A minibinder for the Rap1a immunity protein domain-containing protein of Bosea sp. 124

Target sequence, possibly a single domain of the protein: MSVFRANTIALYLPLYFLGALVIANDVSAQTLTAGVVMEKMEAGDRYTYVAGIVEGLAHARFVKDNKDTQGRACIYTWFYDDKATLPKIYAAFEKYPGTLPGAVVGALAATKCGV

Starting binder, 64 residues: NDQEEIYEKIEDKLIELMVKIFNAQAMGDTSGETTSEIAELREKLLSMAKDAGNTSVLSILYAL

Predicted starting complex, target first:
């Protein structure tokens, strides 16, 4: 005897939708500040995190420049080829510890490579 | 020397200004307090860069 009830299926759909809304209100990602990066991340993880930011900035610059490569190349040279850059980024994270790390790295990149 | 020290202060203030601008944009902060702080920093830095003849900083400021 298999009787399928449409009401049972309809009850599950709203529950899944409501659960997704609750998860979407999580703001924990917005608390990762430059000071937290310096305090909580070990050196290798910190470098990888900062390099991820730089790769995002470089790609966004390439898109903004309509696929012109000069601004992207400047950001890559600034970060990967200048050994003073990483200590300067870490010093800026210490100086602006309540600021989002992307804002700090982005500001330093813009000082070197324009906007 | 004194000119190098002035240029370093100008560059430090430019970084401070851009950090404030970019953080406000990332946070969606359009409050009058933040906007006024940014405007005051920008005007002070413009004056310093003009007085020192720092054309590279002026170029960045005009693009912001």
């Amino acid at each position: 005897m298999s009787v399928f009830r449409a009401n049972t299926i309809a009850l599950y759909l709203p529950l899944y939708f409501l659960g997704a809304l609750v998860i979407a209100n999580d703001v924990s990602a917005q608390t990762l500040t430059a000071g937290v990066v310096m305090e909580k991340m070990e050196a290798g993880d910190r470098y990888t995190y900062v390099a991820g930011i730089v790769e995002g900035l470089a790609h966004a610059r390439f898109v903004k420049d309509n696929k012109d490569t000069q601004g992207r190349a400047c950001i890559y040279t600034w970060f990967y080829d200048d050994k003073a850059t990483l200590p300067k980024i870490y010093a800026a994270f210490e100086k602006y510890p309540g600021t989002l790390p992307g804002a700090v790295v982005g500001a330093l990149a813009a000082t070197k490579c324009g906007v | 020397n004194d000119q190098e020290e002035i240029y370093e202060k100008i560059e430090d203030k430019l970084i401070e200004l851009m950090v404030k601008i970019f953080n406000a944009q990332a946070m969606g902060d359009t409050s009058g307090e933040t906007t006024s702080e940014i405007a005051e920093l920008r005007e002070k830095l413009l004056s310093m860069a003009k007085d020192a003849g720092n054309t590279s900083v002026l170029s960045i400021l005009y693009a912001l």

The site on this Bosea protein is a largely nonpolar helical surface, formed by Ala103, Gly106, Ala107, Leu108, Ala110 and Thr111, beside a loop bearing Tyr96, Thr99 and Leu100. The binder's first helix lies across both. Its Ile15 meets target Leu108, Met18 covers Ala107, Ala110 and Thr111, and Phe22 rests on Ala103, Gly106, Ala107 and Ala110.

Toward the loop, binder Val19 sits among target Tyr96, Thr99 and Ala107, Glu16 touches Tyr96, and Met27 touches Leu100. Binder Asn23 lies against Thr99 and hydrogen-bonds to the Leu100 backbone. From the binder's third helix, Ile60 reaches Thr111. Every structure and binding effect described here is predicted by computation, not measured.

1. Met27→Leu + Ser56→His scores above the starting binder and becomes the working design. Leu27 keeps the contact with target Leu100, while His56 makes a hydrogen bond to the Thr111 backbone where serine had no steady partner. Binder Glu11 also gains contact with Thr111, and Ile60 with Gly114. The new bond may help, but the two edits are not tested separately.

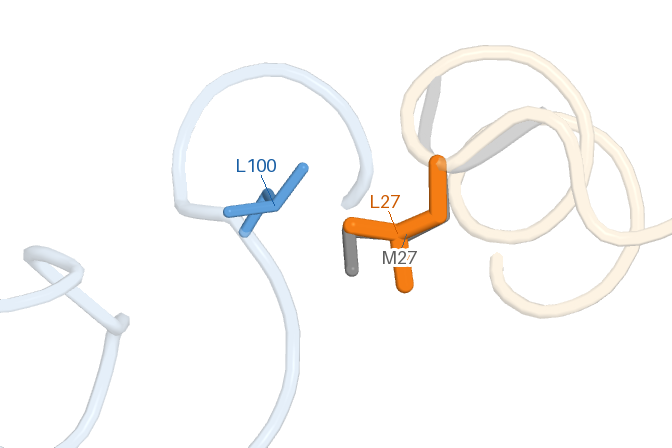
Met27→Leu beside target Leu100, with the old side chain in gray, the new one in orange and the target in blue. Dashes in these pictures mark polar contacts in a single prediction; some don't hold up in repeat predictions, and the text doesn't count them.

2. Met18→Ile + Leu46→Thr is predicted to be tolerated, without gain, and is not kept. Isoleucine covers target Ala107 and Ala110 as methionine does in the working design. Position 46, on the binder's second helix, has no lasting target contact with either side chain.

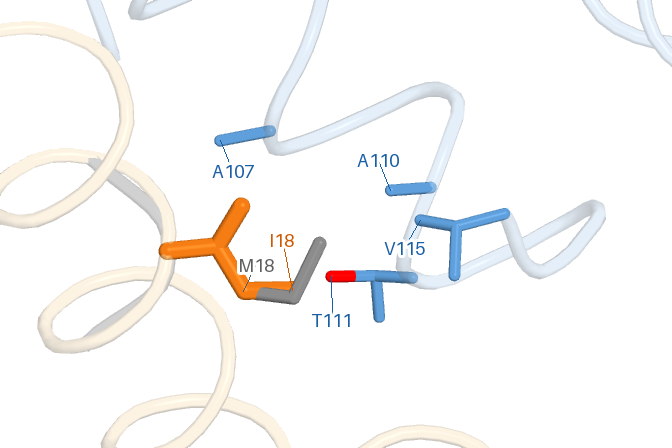
Met18→Ile with target Ala107, Ala110, Thr111 and Val115.

3. Met18→Gln is disfavored by the calculation, so methionine stays. Glutamine still touches target Ala107 and hydrogen-bonds to its backbone and to Thr111, but it leaves Ala110. These bonds probably fail to repay the cost of taking an amide out of water and placing it against methyl groups.

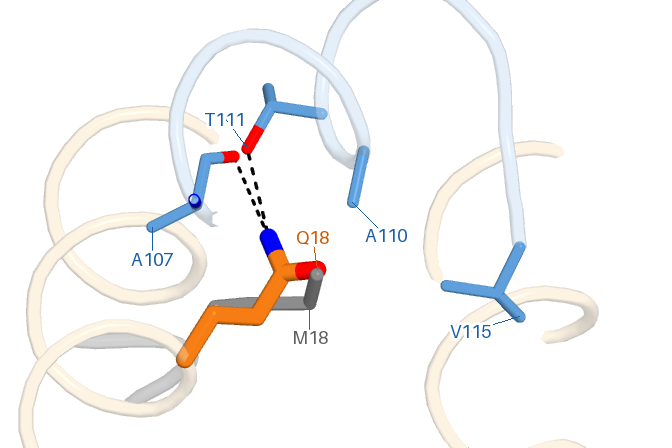
Met18→Gln with target Ala107, Ala110, Thr111 and Val115.

4. Ala63→Ser scores about level with the working design and is not adopted. Both side chains only graze target Val115, so the added hydroxyl apparently has little to act on.

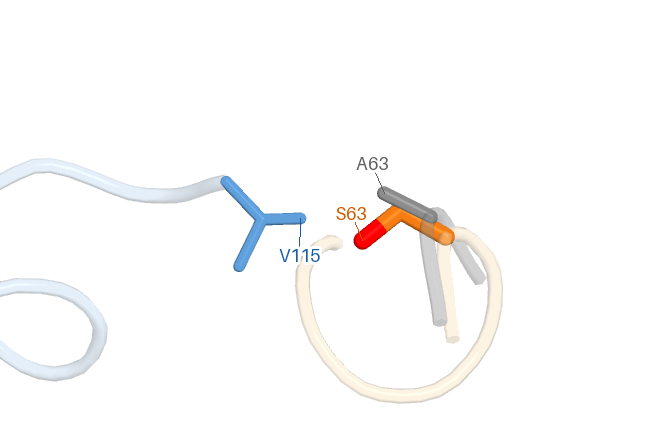
Ala63→Ser near target Val115.

5. With Lys20→Ile + Ala26→Gly, the modelled interface improves, and both edits enter the working design. The contacts do not explain the gain. Both positions lie on the binder's first helix, where residue 20 holds no steady target contact and residue 26 merely brushes Leu100, before and after.

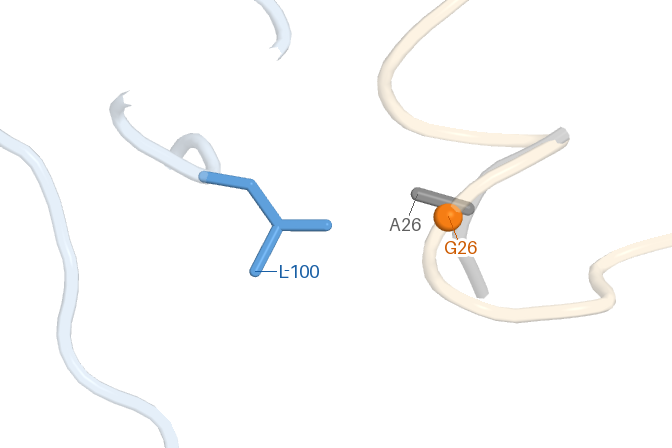
Ala26→Gly near target Leu100.

6. Leu14→Glu + Met18→Leu scores far below the working design and is set aside. Beforehand, binder Leu14 rests on target Thr111, and Met18 on Ala107, Ala110 and Thr111. Afterward, the binder cannot be placed reliably on the target. A charge at a nonpolar contact is a plausible cause, though this variant alone cannot divide the blame.

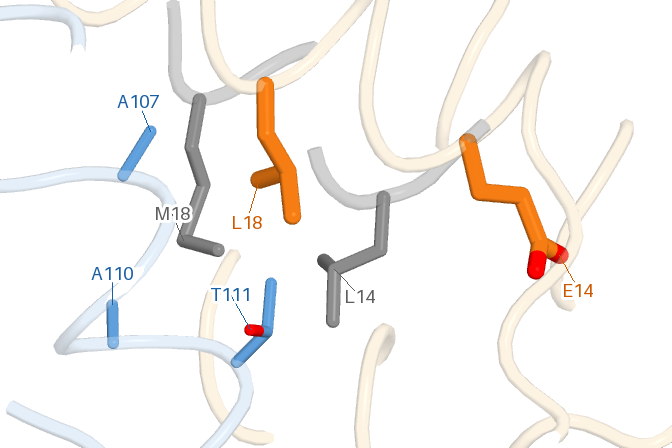
Leu14→Glu + Met18→Leu with target Ala107, Ala110 and Thr111.

7. Val19→Leu makes the design less likely to bind, by the model, and valine is retained. Leucine keeps target Tyr96 and Thr99 but trades Ala107 for Val104. The longer side chain seems to fit less well where the target's loop meets its helix.

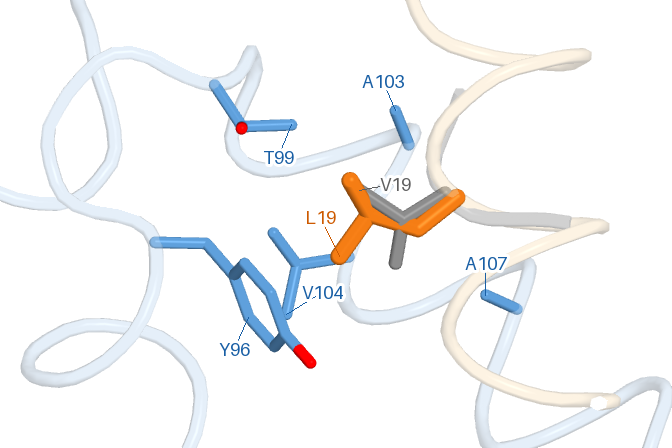
Val19→Leu among target Tyr96, Thr99, Val104 and Ala107.

8. Val19→Tyr is predicted to be severely damaging and is dropped. Tyrosine touches target Tyr96, Val104 and Ala107 but gives up Thr99. Elsewhere, binder Glu16 gains a hydrogen bond to Tyr96 and Ala63 settles against Val115, while Glu11 and Leu14 both lose Thr111. Such scattered changes suggest that the bulky ring shifts the whole binder.

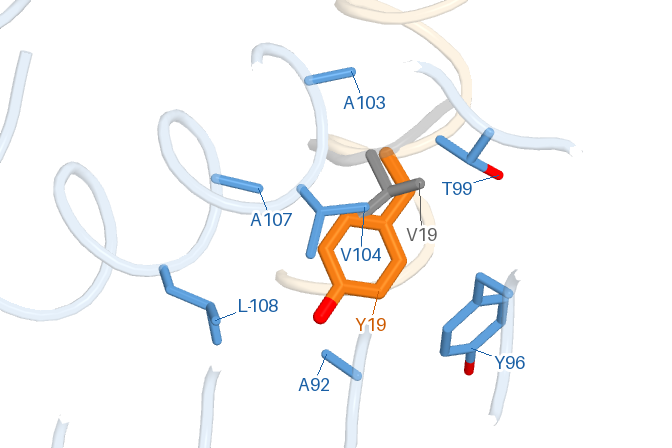
Val19→Tyr among target Tyr96, Thr99, Val104 and Ala107.

9. Leu46→Thr, now alone, leaves the prediction essentially unchanged and is not carried forward. Neither residue engages the target steadily. This suggests that Met18→Ile, its companion in variant 2, is also close to neutral.

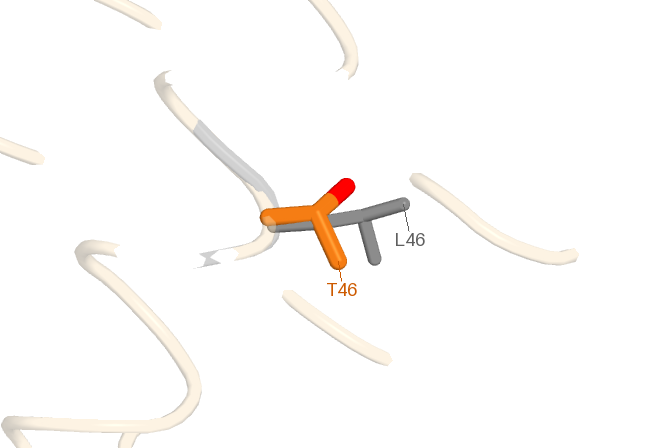
Leu46→Thr, with no target residue near enough to be drawn.

10. Leu14→Trp is strongly disfavored by the calculation, and leucine remains. Tryptophan keeps the contact with target Thr111 and adds a hydrogen bond to it, and binder Val19 gains Val104. However, Met18 loses Ala110 and Thr111, and His56 loses its backbone hydrogen bond. The large indole appears to make room for itself at its neighbors' expense.

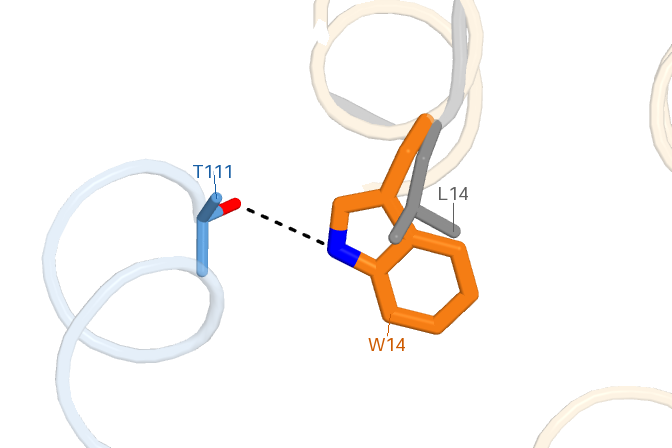
Leu14→Trp at target Thr111, with the old binder laid onto the new pose.

11. Ile15→Thr + Ala63→Leu scores on a par with the working design, which stands. Thr15 keeps target Leu108, adds Ala107, and hydrogen-bonds to Thr111 where isoleucine simply lay against it. Leu63 makes fuller contact with Val115. Meanwhile binder Val19 loses Thr99 and Ile60 loses Thr111, so gains and losses may cancel.

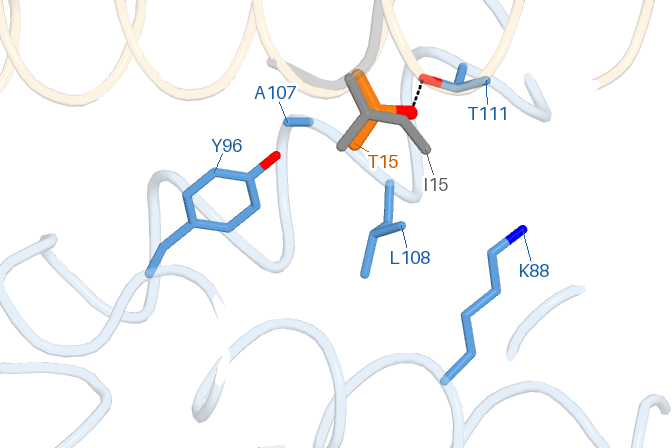
Ile15→Thr with target Tyr96, Ala107, Leu108 and Thr111.

12. Met18→Leu by itself is predicted to be advantageous and joins the working design. Leucine retains target Ala107 and Ala110 and drops Thr111, so added contact is not the explanation. It may suit this spot by being nonpolar, less flexible than methionine and better suited to a helix than isoleucine. The result also points to Leu14→Glu as the harmful edit in variant 6.

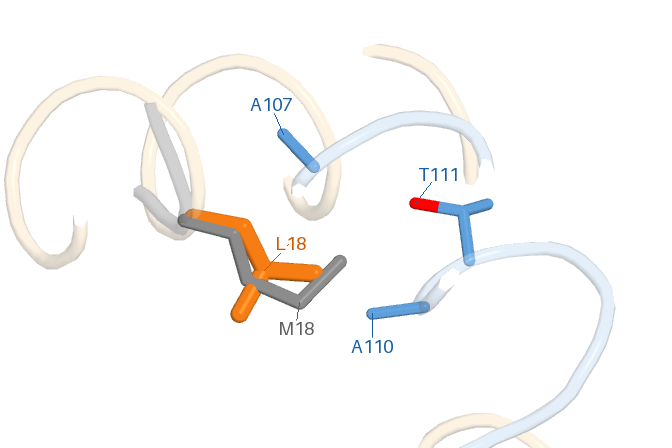
Met18→Leu with target Ala107, Ala110 and Thr111.

13. With Leu14→Asp + Gly26→Val, the modelled interface deteriorates sharply, and neither edit is kept. In the working design, Leu14 lies against target Thr111 and Gly26 skims Leu100, whereas the variant has no dependable bound arrangement. An acid at position 14 echoes variant 6, but crowding by valine could also contribute.

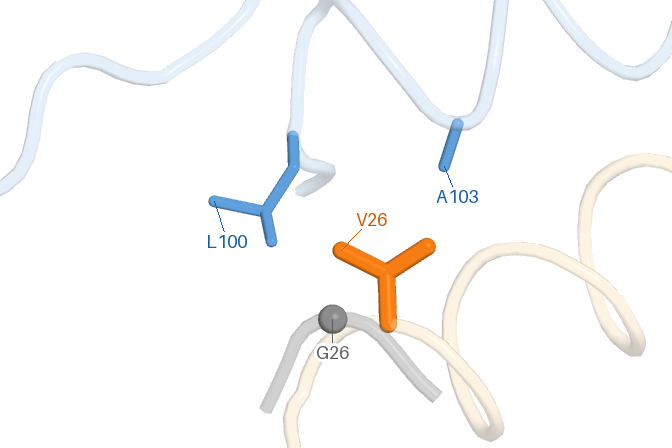
Gly26→Val near target Leu100 and Ala103.

14. Val19→Tyr, this time alongside Leu18, again scores far below the working design and is discarded. The ring keeps target Tyr96 and Ala107, reaches Val104 and Leu108, and loses Thr99, while binder Leu18 comes away from Ala110. Excess bulk remains the likely problem, whether methionine or leucine is next door.

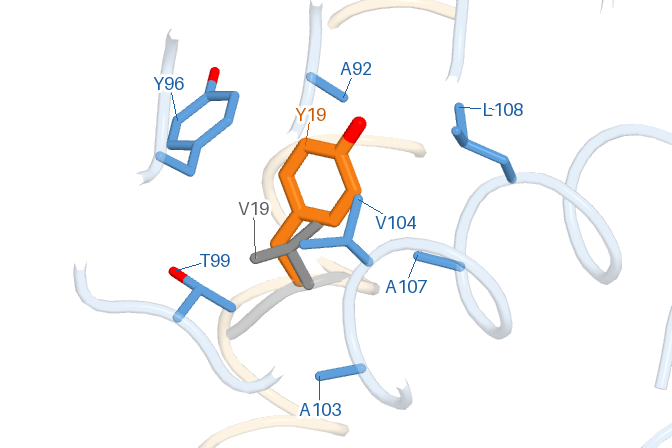
Val19→Tyr among target Tyr96, Thr99, Val104, Ala107 and Leu108.

15. Thr35→Val + Ala39→Ser is neither favored nor disfavored by the calculation, and the working design is unchanged. Both positions belong to the binder's second helix and lack steady target contacts before and after.

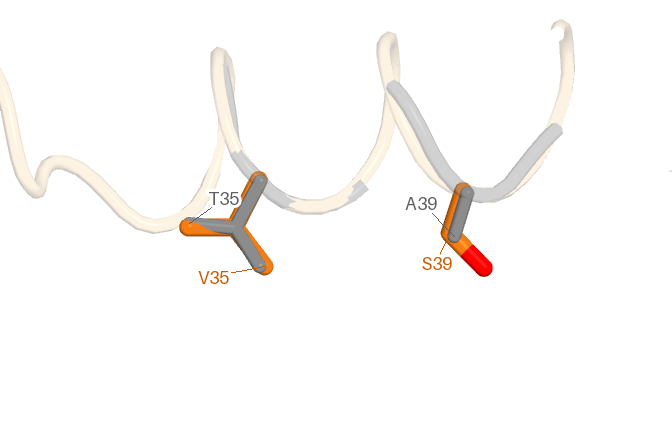
Thr35→Val + Ala39→Ser, with no target residue near enough to be drawn.

16. Phe22→Tyr + His56→Arg is predicted to be tolerated but no better, and is not taken up. Tyrosine covers the same target patch of Ala103, Gly106, Ala107 and Ala110, and arginine preserves the hydrogen bond to the Thr111 backbone. Each seems to do its predecessor's job, although binder Ile60 loses Thr111.

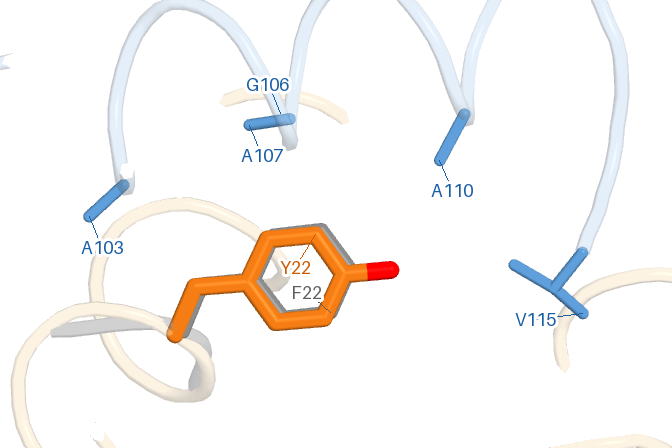
Phe22→Tyr over target Ala103, Gly106, Ala107 and Ala110.

The best design overall is variant 12, carrying Met18→Leu + Lys20→Ile + Ala26→Gly + Met27→Leu + Ser56→His. It scores far above the starting binder, and its interface is predicted with confidence.

Final sequence: NDQEEIYEKIEDKLIELLVIIFNAQGLGDTSGETTSEIAELREKLLSMAKDAGNTHVLSILYAL

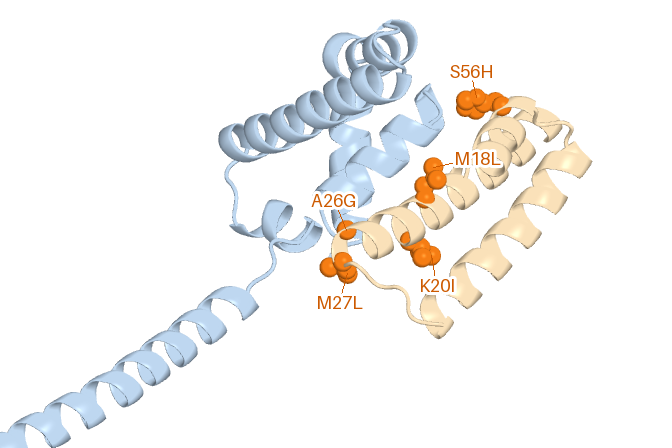
The whole final complex, with the target in pale blue, the binder in pale orange and side chains that differ from the start as orange spheres.

Against this target, the predictions favor a binder helix with a closely fitted, mostly nonpolar face. Leucine is the preferred residue of those tried at position 18, over target Ala107 and Ala110, and compact valine at 19, among Tyr96, Thr99 and Ala107. An aromatic ring at 22 covers the glycine and alanine patch. Binder Glu11, Leu14, Ile15 and Ile60 surround target Thr111, and Leu27 meets Leu100. Hydrogen bonds to the target backbone flank this core, from Asn23 and from histidine or arginine at 56. Ile20 and Gly26 are favored as a pair, for reasons that remain unclear.

The predictions disfavor leucine and especially tyrosine at 19, glutamine at 18, and tryptophan or, most likely, an acid at 14. At these positions they favor a nonpolar side chain of fitting size, even over one that offers an extra hydrogen bond.